# How a nanobody reads the N-terminal leucines of an antidote protein

The surface in question is a mostly greasy patch on the addiction module antidote protein from Sphingomonadales (the sequence may be one domain of it). Proteins of this kind generally neutralize a partner toxin. The patch combines the start of the chain, rich in leucine, with pieces of later helices and a loop that offers aromatic, proline and acidic residues. The binder is a nanobody, and its three CDRs and one framework residue cover the patch.

Structures and outcomes alike are computed here: nothing has been tested at the bench, so read every effect as a model's prediction.

Target sequence: MSEILEKLLLPLPDIRSLPSVEAKLIIAFRLAVVASQNSYDCLDHLSERLGGRRAATRILILAETIGAAWQEPFQIGRPCSSLTTPDEIWLVAAIRLAAGDNRPGFDSLSHEMLGDCERERIYHDLGNFVAAYSRPRG

Starting nanobody: QVQLQESGGGLVQAGGSLRLSCVASGRISSANVMVWFRQAPGKERKFVAAILGEQTYYAESVKGRFTISRDNAKNTVHLQMNSLKPEDTAVYYCHSRNLRTYDDYWGKGTQVTVSS

The two are predicted to dock like this:
């Protein structure tokens, strides 16, 4: 059975029980959303968390694209909260699918949540983030 | 609110086939993962198969023998079980999870018994 599906079937996890990479991604995404909503410049802080400015820039872009795409608001926890949301778990699954270049898996995960144009834009931005996060300095 | 009703269980000889159905009374979308679990007496409930959108997933023990499918027009998920073995004997449960809300729904189960 897919590792991704197994995680999607578990109870909503406490962020402390997640692998450190997944927890970092959730916290970084929360910060990107909060910074965007409050016009706060968090580029340096995100750069430290994600290992480079390219990854920080790409997660900020991803946060803007997601915020524009969802019909209902994409739900995040407060930056320091240990509680995850279903949308945050969806995001981690989506990042893993993009990292594996699994477009059919991403389409199945996002179908009926997102229209065709939104899926294209989000998958593109996920790929750019994954590329930047995998090679943070170059 | 979603209610799930399984049907199609019964007694079958080894090597035979059964087709389970799970009908949902409420709206099911592709944001729902639909899952079959089974539970043998005295054992923990175990994953059998799942469908999410158009992607299907199977436990190794049933791969190649079982096929999960979805009929969206009838709000129904099927499990075609071929080449049945005595170790497939269990109560089979239909499960649905909405991935946006984590609302979980379970059927009451249907008994499958495979005789030697």
């Amino acid at each position: 059975m897919s590792e991704i599906l197994e995680k999607l079937l578990l109870p909503l996890p406490d962020i402390r029980s997640l692998p450190s990479v997944e927890a970092k991604l959730i916290i970084a995404f929360r910060l990107a959303v909060v910074a965007s909503q409050n016009s706060y410049d968090c580029l340096d802080h995100l750069s430290e968390r994600l290992g480079g400015r390219r990854a920080a820039t790409r997660i900020l872009i991803l946060a803007e694209t997601i915020g524009a795409a969802w019909q209902e608001p994409f739900q995040i926890g407060r930056p320091c909260s240990s509680l995850t949301t279903p949308d945050e778990i969806w995001l981690v699954a989506a990042i893993r699918l993009a990292a594996g270049d699994n477009r059919p898996g991403f389409d199945s995960l996002s179908h009926e949540m997102l229209g065709d144009c939104e899926r294209e834009r989000i998958y593109h931005d996920l790929g750019n983030f994954v590329a930047a996060y995998s090679r943070p300095r170059g | 609110q979603v209610q799930l009703q399984e049907s199609g269980g019964g007694l079958v000889q080894a090597g035979g086939s059964l087709r389970l159905s799970c009908v949902a009374s409420g709206r099911i979308s592709s944001a729902n993962v639909m899952v079959w679990f089974r539970q043998a007496p005295g054992k923990e409930r175990k994953f059998v198969a799942a469908i999410l959108g158009e992607q299907t997933y199977y436990a190794e023990s049933v791969k190649g023998r079982f096929t999960i499918s979805r009929d969206n027009a009838k709000n129904t998920v099927h499990l075609q079980m071929n080449s049945l073995k005595p170790e497939d004997t269990a109560v089979y449960y239909c499960h649905s999870r909405n991935l946006r809300t984590y609302d979980d729904y379970w059927g009451k189960g249907t008994q499958v018994t495979v005789s030697s």

Residue numbers simply count along each chain, so they won't match standard antibody numbering. In the starting model, the binder's Val33 and Val35 (CDR1) pack on the target's Leu9, and Phe47 (framework) packs on Leu5. In CDR2, Leu52 reaches Leu109 and Tyr57 covers Ser2 and Leu5. In CDR3, Arg97 hydrogen-bonds to the backbone of Leu8, Leu9 and Leu10, Arg100 forms a salt bridge with Asp87, and Tyr102 packs on Leu12 and Pro86.

Each mutant below is built on the running best. If it is predicted to improve, all its mutations are carried forward; otherwise the running best stays as it is.

## CDR2 over Leu5, Ser108 and Leu109

The first mutant carries one mutation, Gln55 to Met in CDR2, and computed binding goes up. Gln55 packs only on the target's Ser108. Met55 packs on Leu5, Gly105, Ser108 and Leu109, and the neighboring Glu54 gains a hydrogen bond from its backbone to Ser108. A flexible nonpolar side chain probably suits the two leucines better than an amide does. Met55 joins the running best.

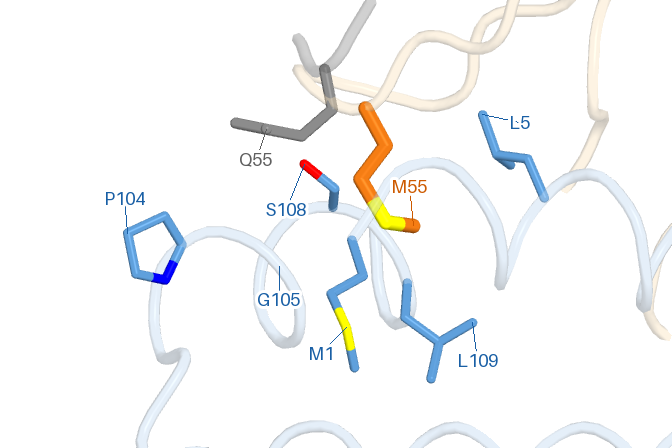
Gln55 to Met near the target's Leu5, Gly105, Ser108 and Leu109, with the old side chain gray, the new one orange and the target blue. These views use one predicted model apiece and draw its polar contacts as dashes; the text goes by what most predictions agree on, which may be fewer bonds.

Next come Glu54 to Gly, Met55 to Glu and Tyr102 to Gly together, and this mutant is predicted to destabilize the complex severely. The model finds no dependable placement for it, so there are no new contacts to read. What is at stake is Met55's packing, plus Tyr102's grip on Leu12, Pro86 and the backbone of Leu8. Putting a negative charge among leucines is a likely part of the problem, but the three mutations can't be separated.

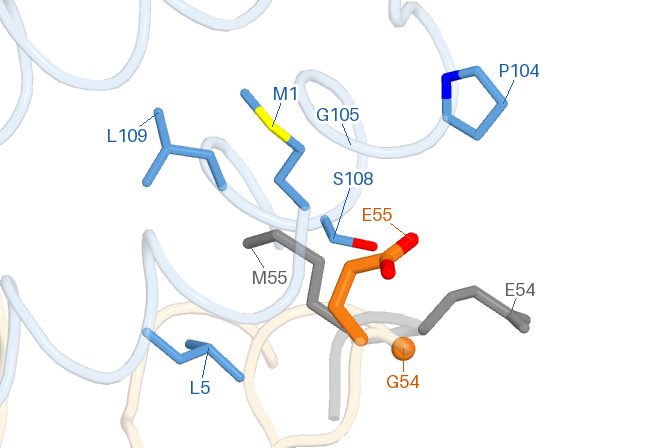
Met55 to Glu and Glu54 to Gly, laid onto the earlier design's pose, near the target's Leu5, Gly105, Ser108 and Leu109.

Tyr57 to Leu is then paired with Tyr102 to Asp, and the pair underperforms badly in silico. Leu57 still packs on the target's Ser2, Leu5 and Glu6, but the hydrogen bond Tyr57 made to Glu6 is gone. Asp102 loses the bond to Leu8's backbone and hardly meets Leu12 and Pro86. A small charged group is presumably a poor partner for those two nonpolar residues, though the share of each mutation is unknown.

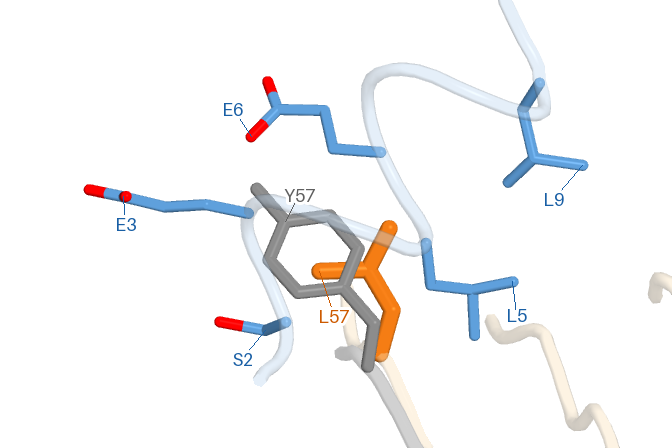
Tyr57 to Leu near the target's Ser2, Leu5, Glu6 and Leu9.

## CDR3 between Pro73 and Asp87

With Leu52 to Ile and Tyr102 to Arg, predicted affinity decreases clearly. The binder also settles into a different pose. Ile52 now packs on the target's Trp90 and Leu109, leaving Leu5 and Ser108. Arg102 forms a salt bridge with Asp87 and hydrogen-bonds to the backbone of Pro73, both of which are Arg100's partners in the running best. The new charge finds an opposite charge, as one would expect, but this doesn't make up for what the shifted pose gives away.

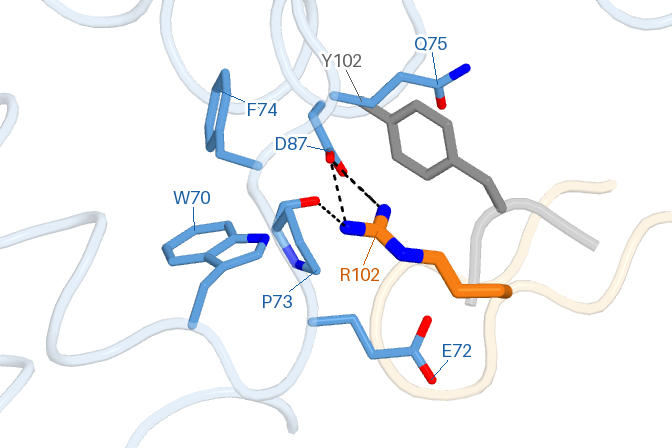
Tyr102 to Arg, with the old binder laid onto the new pose, near the target's Trp70, Pro73 and Asp87.

The following mutant joins Gly53 to Leu with Arg100 to Leu, and computed binding goes down by a large margin. No trustworthy pose emerges. In the running best, Gly53 only grazes Ser108 and His111, while Arg100 packs on Trp70, Asp87 and Met113, bonds to Pro73's backbone and pairs with Asp87. Leucine has no charge to offer Asp87, which may account for part of the loss; the bulk added at position 53 could matter too.

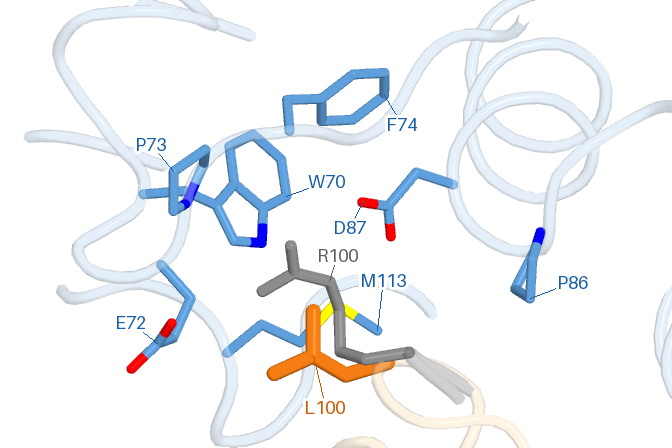
Arg100 to Leu, laid onto the earlier design's pose, near the target's Trp70, Pro73, Asp87 and Met113.

Gly53 to Phe, Glu54 to Lys and Tyr102 to Glu make up another mutant, one that is predicted to destabilize the complex strongly. Again the modelled placement is too uncertain to interpret. Tyr102's contacts with Leu12 and Pro86 are at risk, and glutamate, like aspartate before it, brings a charge to a nonpolar spot. That is a plausible contributor and no more, since two CDR2 residues change as well.

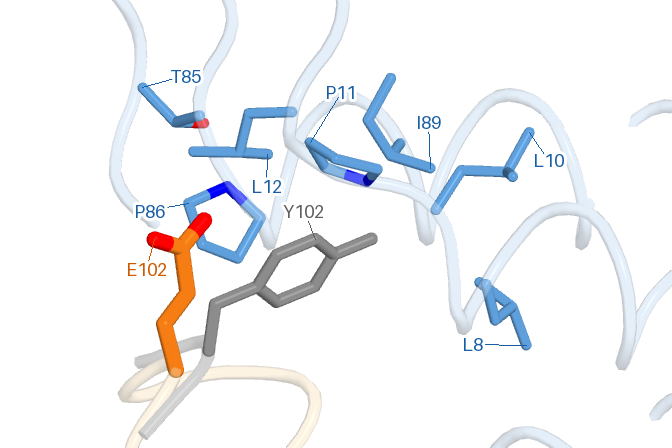
Tyr102 to Glu, laid onto the earlier design's pose, near the target's Leu8, Leu10, Leu12, Pro86 and Ile89.

## The leucine backbone and its neighbors

Take Ile51 to Leu with Met55 to Ser: this mutant underperforms the running best in silico, plainly but not drastically. Ser55 gains a hydrogen bond to the target's Ser108 and gives up the packing on Leu5, Gly105 and Leu109. Elsewhere, Ala31 leaves Met113, Leu52 leaves Leu5, and Glu54's backbone bond to Ser108 disappears. Serine is probably too short and polar to replace methionine here. Position 51 has little contact either way.

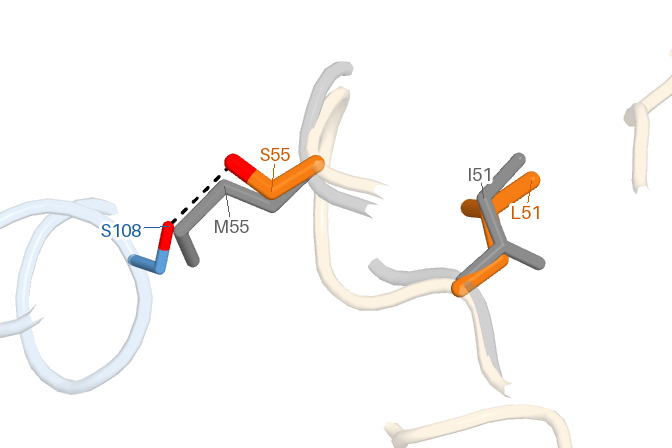
Met55 to Ser and Ile51 to Leu, with the old binder laid onto the new pose, near the target's Ser108.

Arg97 to Tyr and Tyr102 to Ile, both in CDR3, give a mutant whose predicted affinity decreases sharply. The pose changes. Arg97's side chain had hydrogen-bonded to the backbone of the target's Leu8, Leu9 and Leu10; Tyr97 packs on Pro86 instead. Ile102 ends up against Glu72, away from Leu12 and Pro86. The loss of so many polar contacts at once likely hurts, but which mutation moves the binder is unclear.

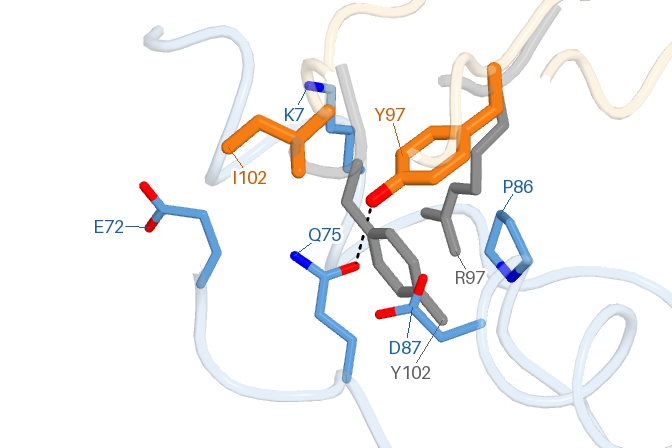
Arg97 to Tyr and Tyr102 to Ile, with the old binder laid onto the new pose, near the target's Glu72, Pro86 and Asp87.

Val33 to Pro, Tyr57 to Ile and Arg97 to Gly are tried together, and computed binding drops a long way. The model offers no reliable pose. Val33 had packed on Leu5 and Leu9, Tyr57 had touched Ser2, Leu5 and Glu6, and Arg97 had held the leucine backbone. Glycine has no side chain with which to form Arg97's bonds, a probable cost that can't be told apart from the other two.

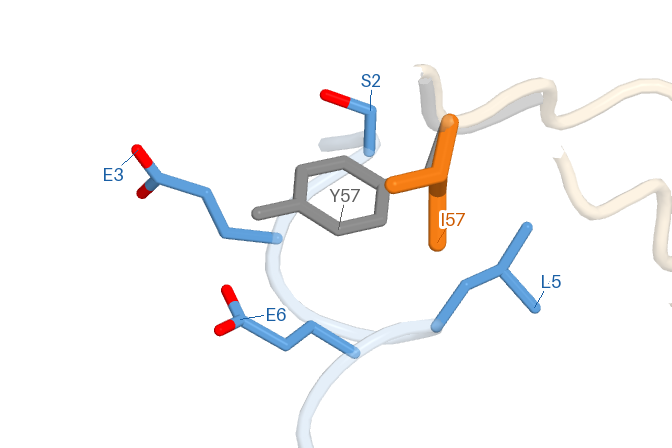
Tyr57 to Ile, laid onto the earlier design's pose, near the target's Ser2, Leu5 and Glu6.

## CDR1 beside Glu112 and Met113

Ser30 to Gly, Leu52 to Ile and Thr56 to Ile form a mutant that is predicted to destabilize the complex greatly. Ser30's hydrogen bond to the backbone of the target's Glu112 vanishes, as glycine has no side chain to make it. Ile52 makes only light contact with Leu5, Ser108 and Leu109, where Leu52 had packed. Phe47 also loses Leu9, and Leu99 loses Met113. The damage is spread out, so no single mutation can be blamed.

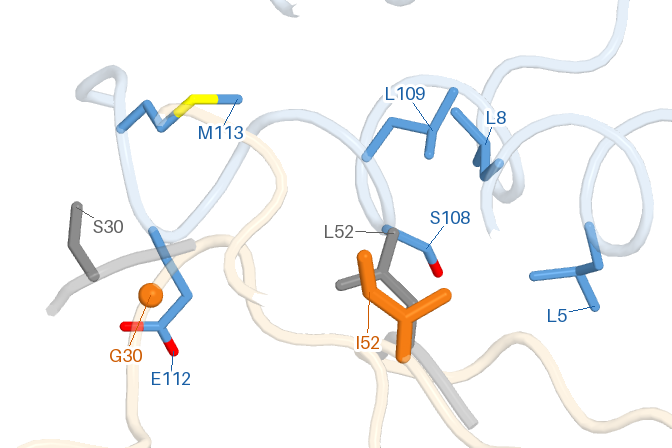
Leu52 to Ile and Ser30 to Gly near the target's Leu5, Ser108, Leu109 and Glu112.

Val33 to Ile, Met55 to Gln and Tyr102 to Trp come next, and computed binding stays about level with the running best. Trp102 packs on the target's Leu8, Pro11, Leu12, Pro86 and Ile89, and its side chain hydrogen-bonds to Leu10's backbone. Gln55, however, keeps only Gly105 and Ser108, and Ile33 keeps only Leu9. The larger aromatic surface may be offsetting those losses. With no predicted gain, none of the three is carried forward.

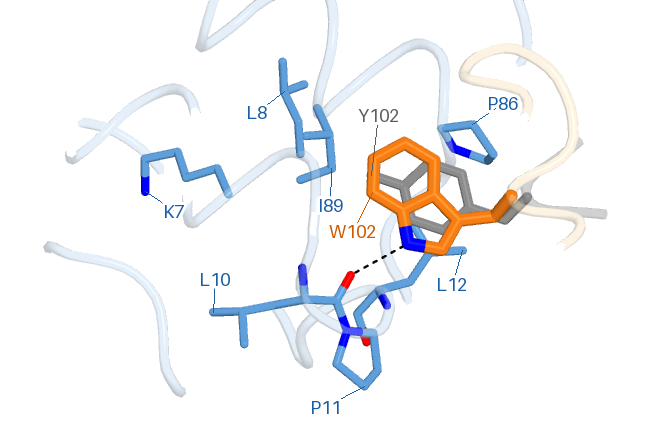
Tyr102 to Trp near the target's Leu8, Leu10, Pro11, Leu12, Pro86 and Ile89.

In the mutant with Ala31 to Leu, Leu99 to Asp and Tyr102 to Gly, predicted affinity decreases heavily. The modelled pose can't be relied on. Ala31 had packed on the target's Met113, and Leu99 on Leu8 and Met113. Aspartate's charge is a likely mismatch for those nonpolar partners, though Tyr102's side chain is removed at the same time.

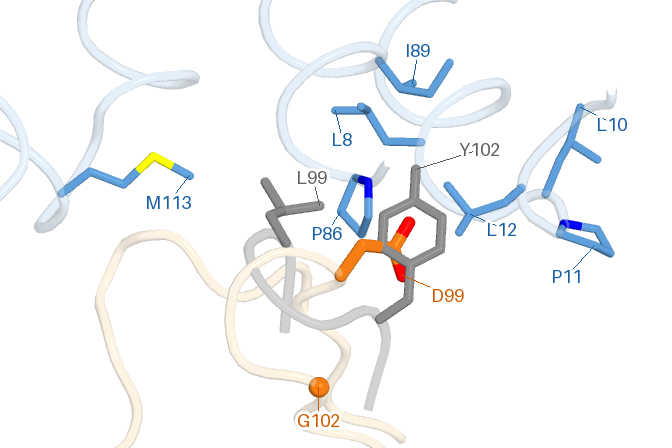
Leu99 to Asp and Tyr102 to Gly, laid onto the earlier design's pose, near the target's Leu8, Leu12, Pro86 and Met113.

## CDR2 and CDR3 side by side

Met55 to Glu returns, now with Thr101 to Ser, and the mutant underperforms by a wide margin in silico. Its contacts can't be read with confidence. Thr101 only brushes the target's Pro86, whereas Met55 packs on four residues. Suspicion falls on the charge placed near Leu5 and Leu109, although glutamate at 55 has never been modelled alone.

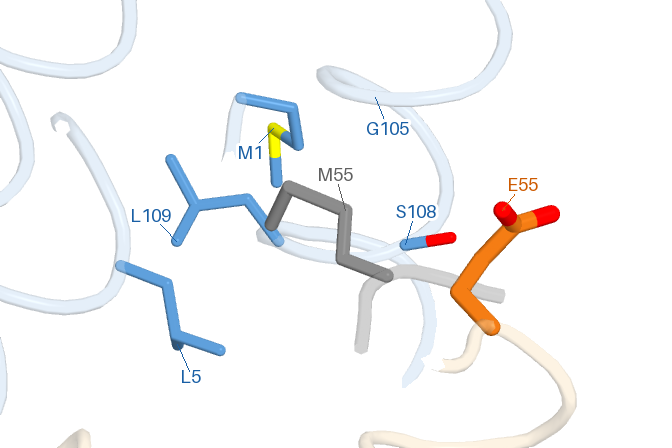
Met55 to Glu near the target's Leu5, Gly105, Ser108 and Leu109.

Leu52 to Tyr with Arg100 to Ile is predicted to destabilize the complex, and the effect is large. No firm pose results. Leu52 had packed on Leu5, Ser108 and Leu109, and Arg100 had been paired with Asp87. Isoleucine can't form that salt bridge, which probably costs something; what tyrosine does at 52 remains open.

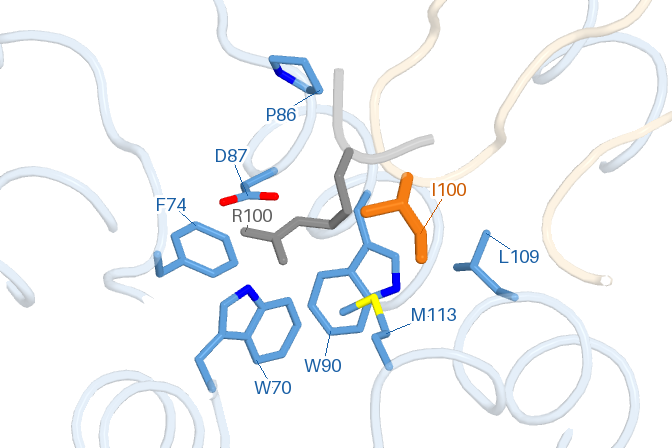
Arg100 to Ile near the target's Trp70, Asp87, Trp90 and Met113.

Another mutant brings Met55 to Leu, Tyr57 to Asn and Arg97 to Ile, and computed binding goes down steeply. The placement is once more unreliable. Leucine at 55 is still nonpolar, so the methionine result gives no obvious reason for a collapse. Isoleucine at 97 can't make arginine's hydrogen bonds to the leucine backbone, a likelier source of trouble, but unproven in this company.

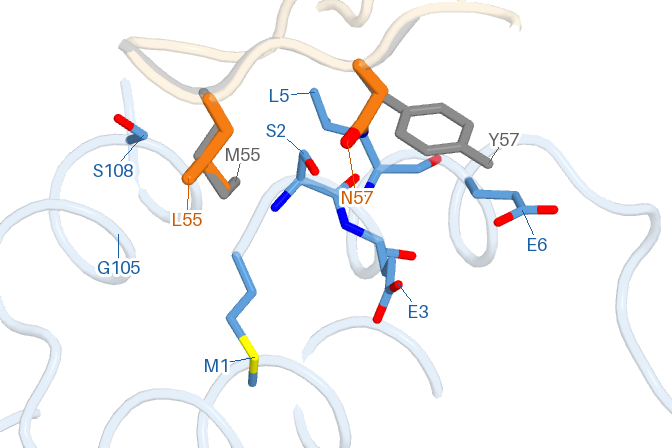
Met55 to Leu and Tyr57 to Asn, laid onto the earlier design's pose, near the target's Ser2, Leu5, Glu6 and Ser108.

Thr56 to Arg, Leu99 to Lys and Tyr102 to Trp are combined next, and the result is a large predicted loss of affinity. The model can't place this binder securely, so whether Trp102 finds its earlier contacts is unknown. Lysine puts a charge where Leu99 had met Leu8 and Met113, which may be a poor match, as aspartate may have been.

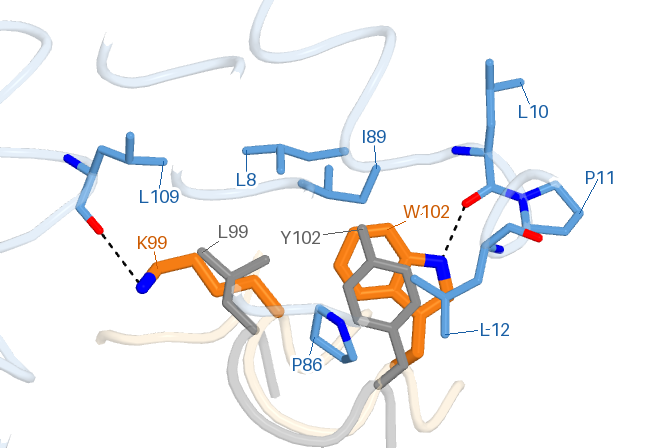
Tyr102 to Trp and Leu99 to Lys near the target's Leu8, Leu12, Pro86 and Ile89.

## The first residues of the target and the tip of CDR3

Now Tyr57 to Gly and Asn98 to Glu: this mutant outperforms the running best in silico. Tyr57 had packed on the target's Ser2, Leu5 and Glu6 and hydrogen-bonded to Glu6; Gly57 makes only faint contact with Met1, Ser2 and Leu5. Residue 98 has no steady target contact before or after. Met55 does gain packing on Ile4, but overall the contacts don't explain the improvement. Both mutations are carried forward.

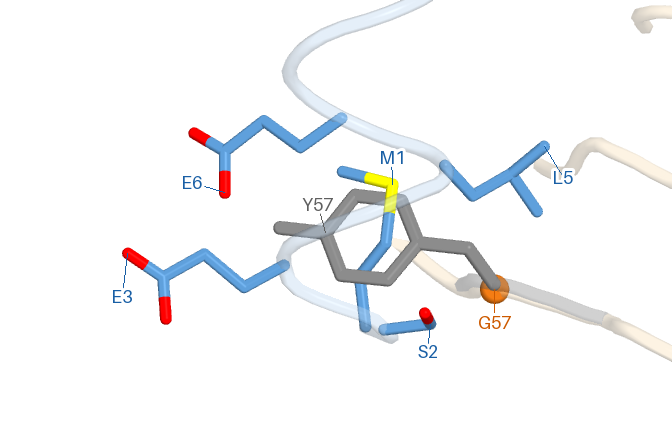
Tyr57 to Gly near the target's Met1, Ser2, Leu5 and Glu6.

Glu54 to Arg, Thr56 to Leu and Tyr102 to Trp go onto that background, and the mutant is predicted to stabilize the complex further. Arg54 keeps the backbone hydrogen bond to the target's Ser108, and Leu56 touches Ser2 and Leu5 as lightly as Thr56 did. Trp102 extends from Leu12 and Pro86 to Leu8, Pro11 and Ile89, and its side chain bonds to Leu10's backbone. Val33 gains Leu8, while Arg97 drops its bond to Leu9. The broad aromatic contact is the most visible gain, but the three mutations arrive together. All three are kept.

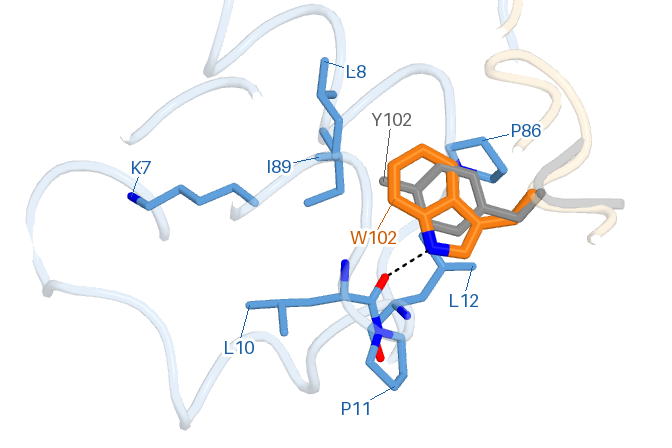
Tyr102 to Trp near the target's Leu8, Leu10, Pro11, Leu12, Pro86 and Ile89.

## The overall best design

This last mutant is the overall best, with computed binding far above that of the starting nanobody. It carries Arg54, Met55, Leu56, Gly57, Glu98 and Trp102.

Final nanobody: QVQLQESGGGLVQAGGSLRLSCVASGRISSANVMVWFRQAPGKERKFVAAILGRMLGYAESVKGRFTISRDNAKNTVHLQMNSLKPEDTAVYYCHSRELRTWDDYWGKGTQVTVSS

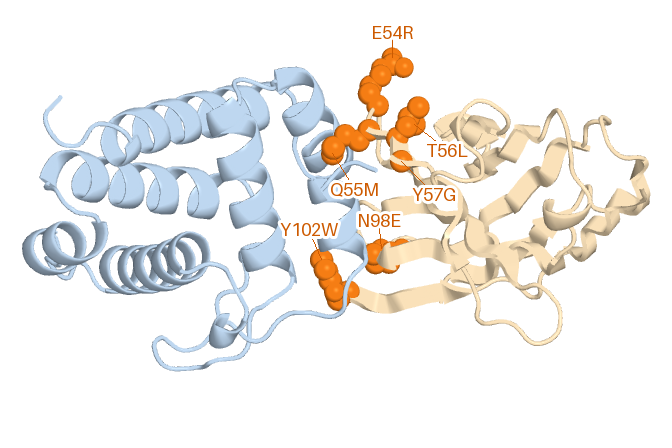
The whole final complex, with the target pale blue, the binder pale orange and the side chains that differ from the start as orange spheres.

## What this target wants from a binder

The predictions favor a nonpolar CDR2 contact at 55, facing Leu5 and Ser108. Methionine is the one choice supported by a mutation made alone. Glutamine is tolerated in one combination, serine appears in a weaker mutant, and glutamate appears only in large losses. Leu52 is best kept, since isoleucine and tyrosine occur only in weaker mutants, always with other changes.

In CDR3, they favor arginine at 97 for the backbone of Leu8 and Leu10, and arginine at 100 for Asp87. Every replacement at either position sits in a mutant with a large loss, though never alone. Leu99 suits Leu8 and Met113, and charged substitutes there look risky.

At 102, a large aromatic fits the nonpolar group formed by Leu8, Pro11, Leu12, Pro86 and Ile89. Tryptophan shows up in a better, a level and a much worse mutant, so its surroundings matter. Glycine, isoleucine and charged residues at 102 appear only in losing combinations.

Some positions leave more room. Residue 54 meets Ser108 through its backbone, so its side chain may be freer to vary, although glycine and lysine both appear in failed groups. Tyr57 can give way to glycine, at least alongside Glu98. Bulk at Gly53, and stacking several changes onto the anchoring residues at once, are what the predictions advise against.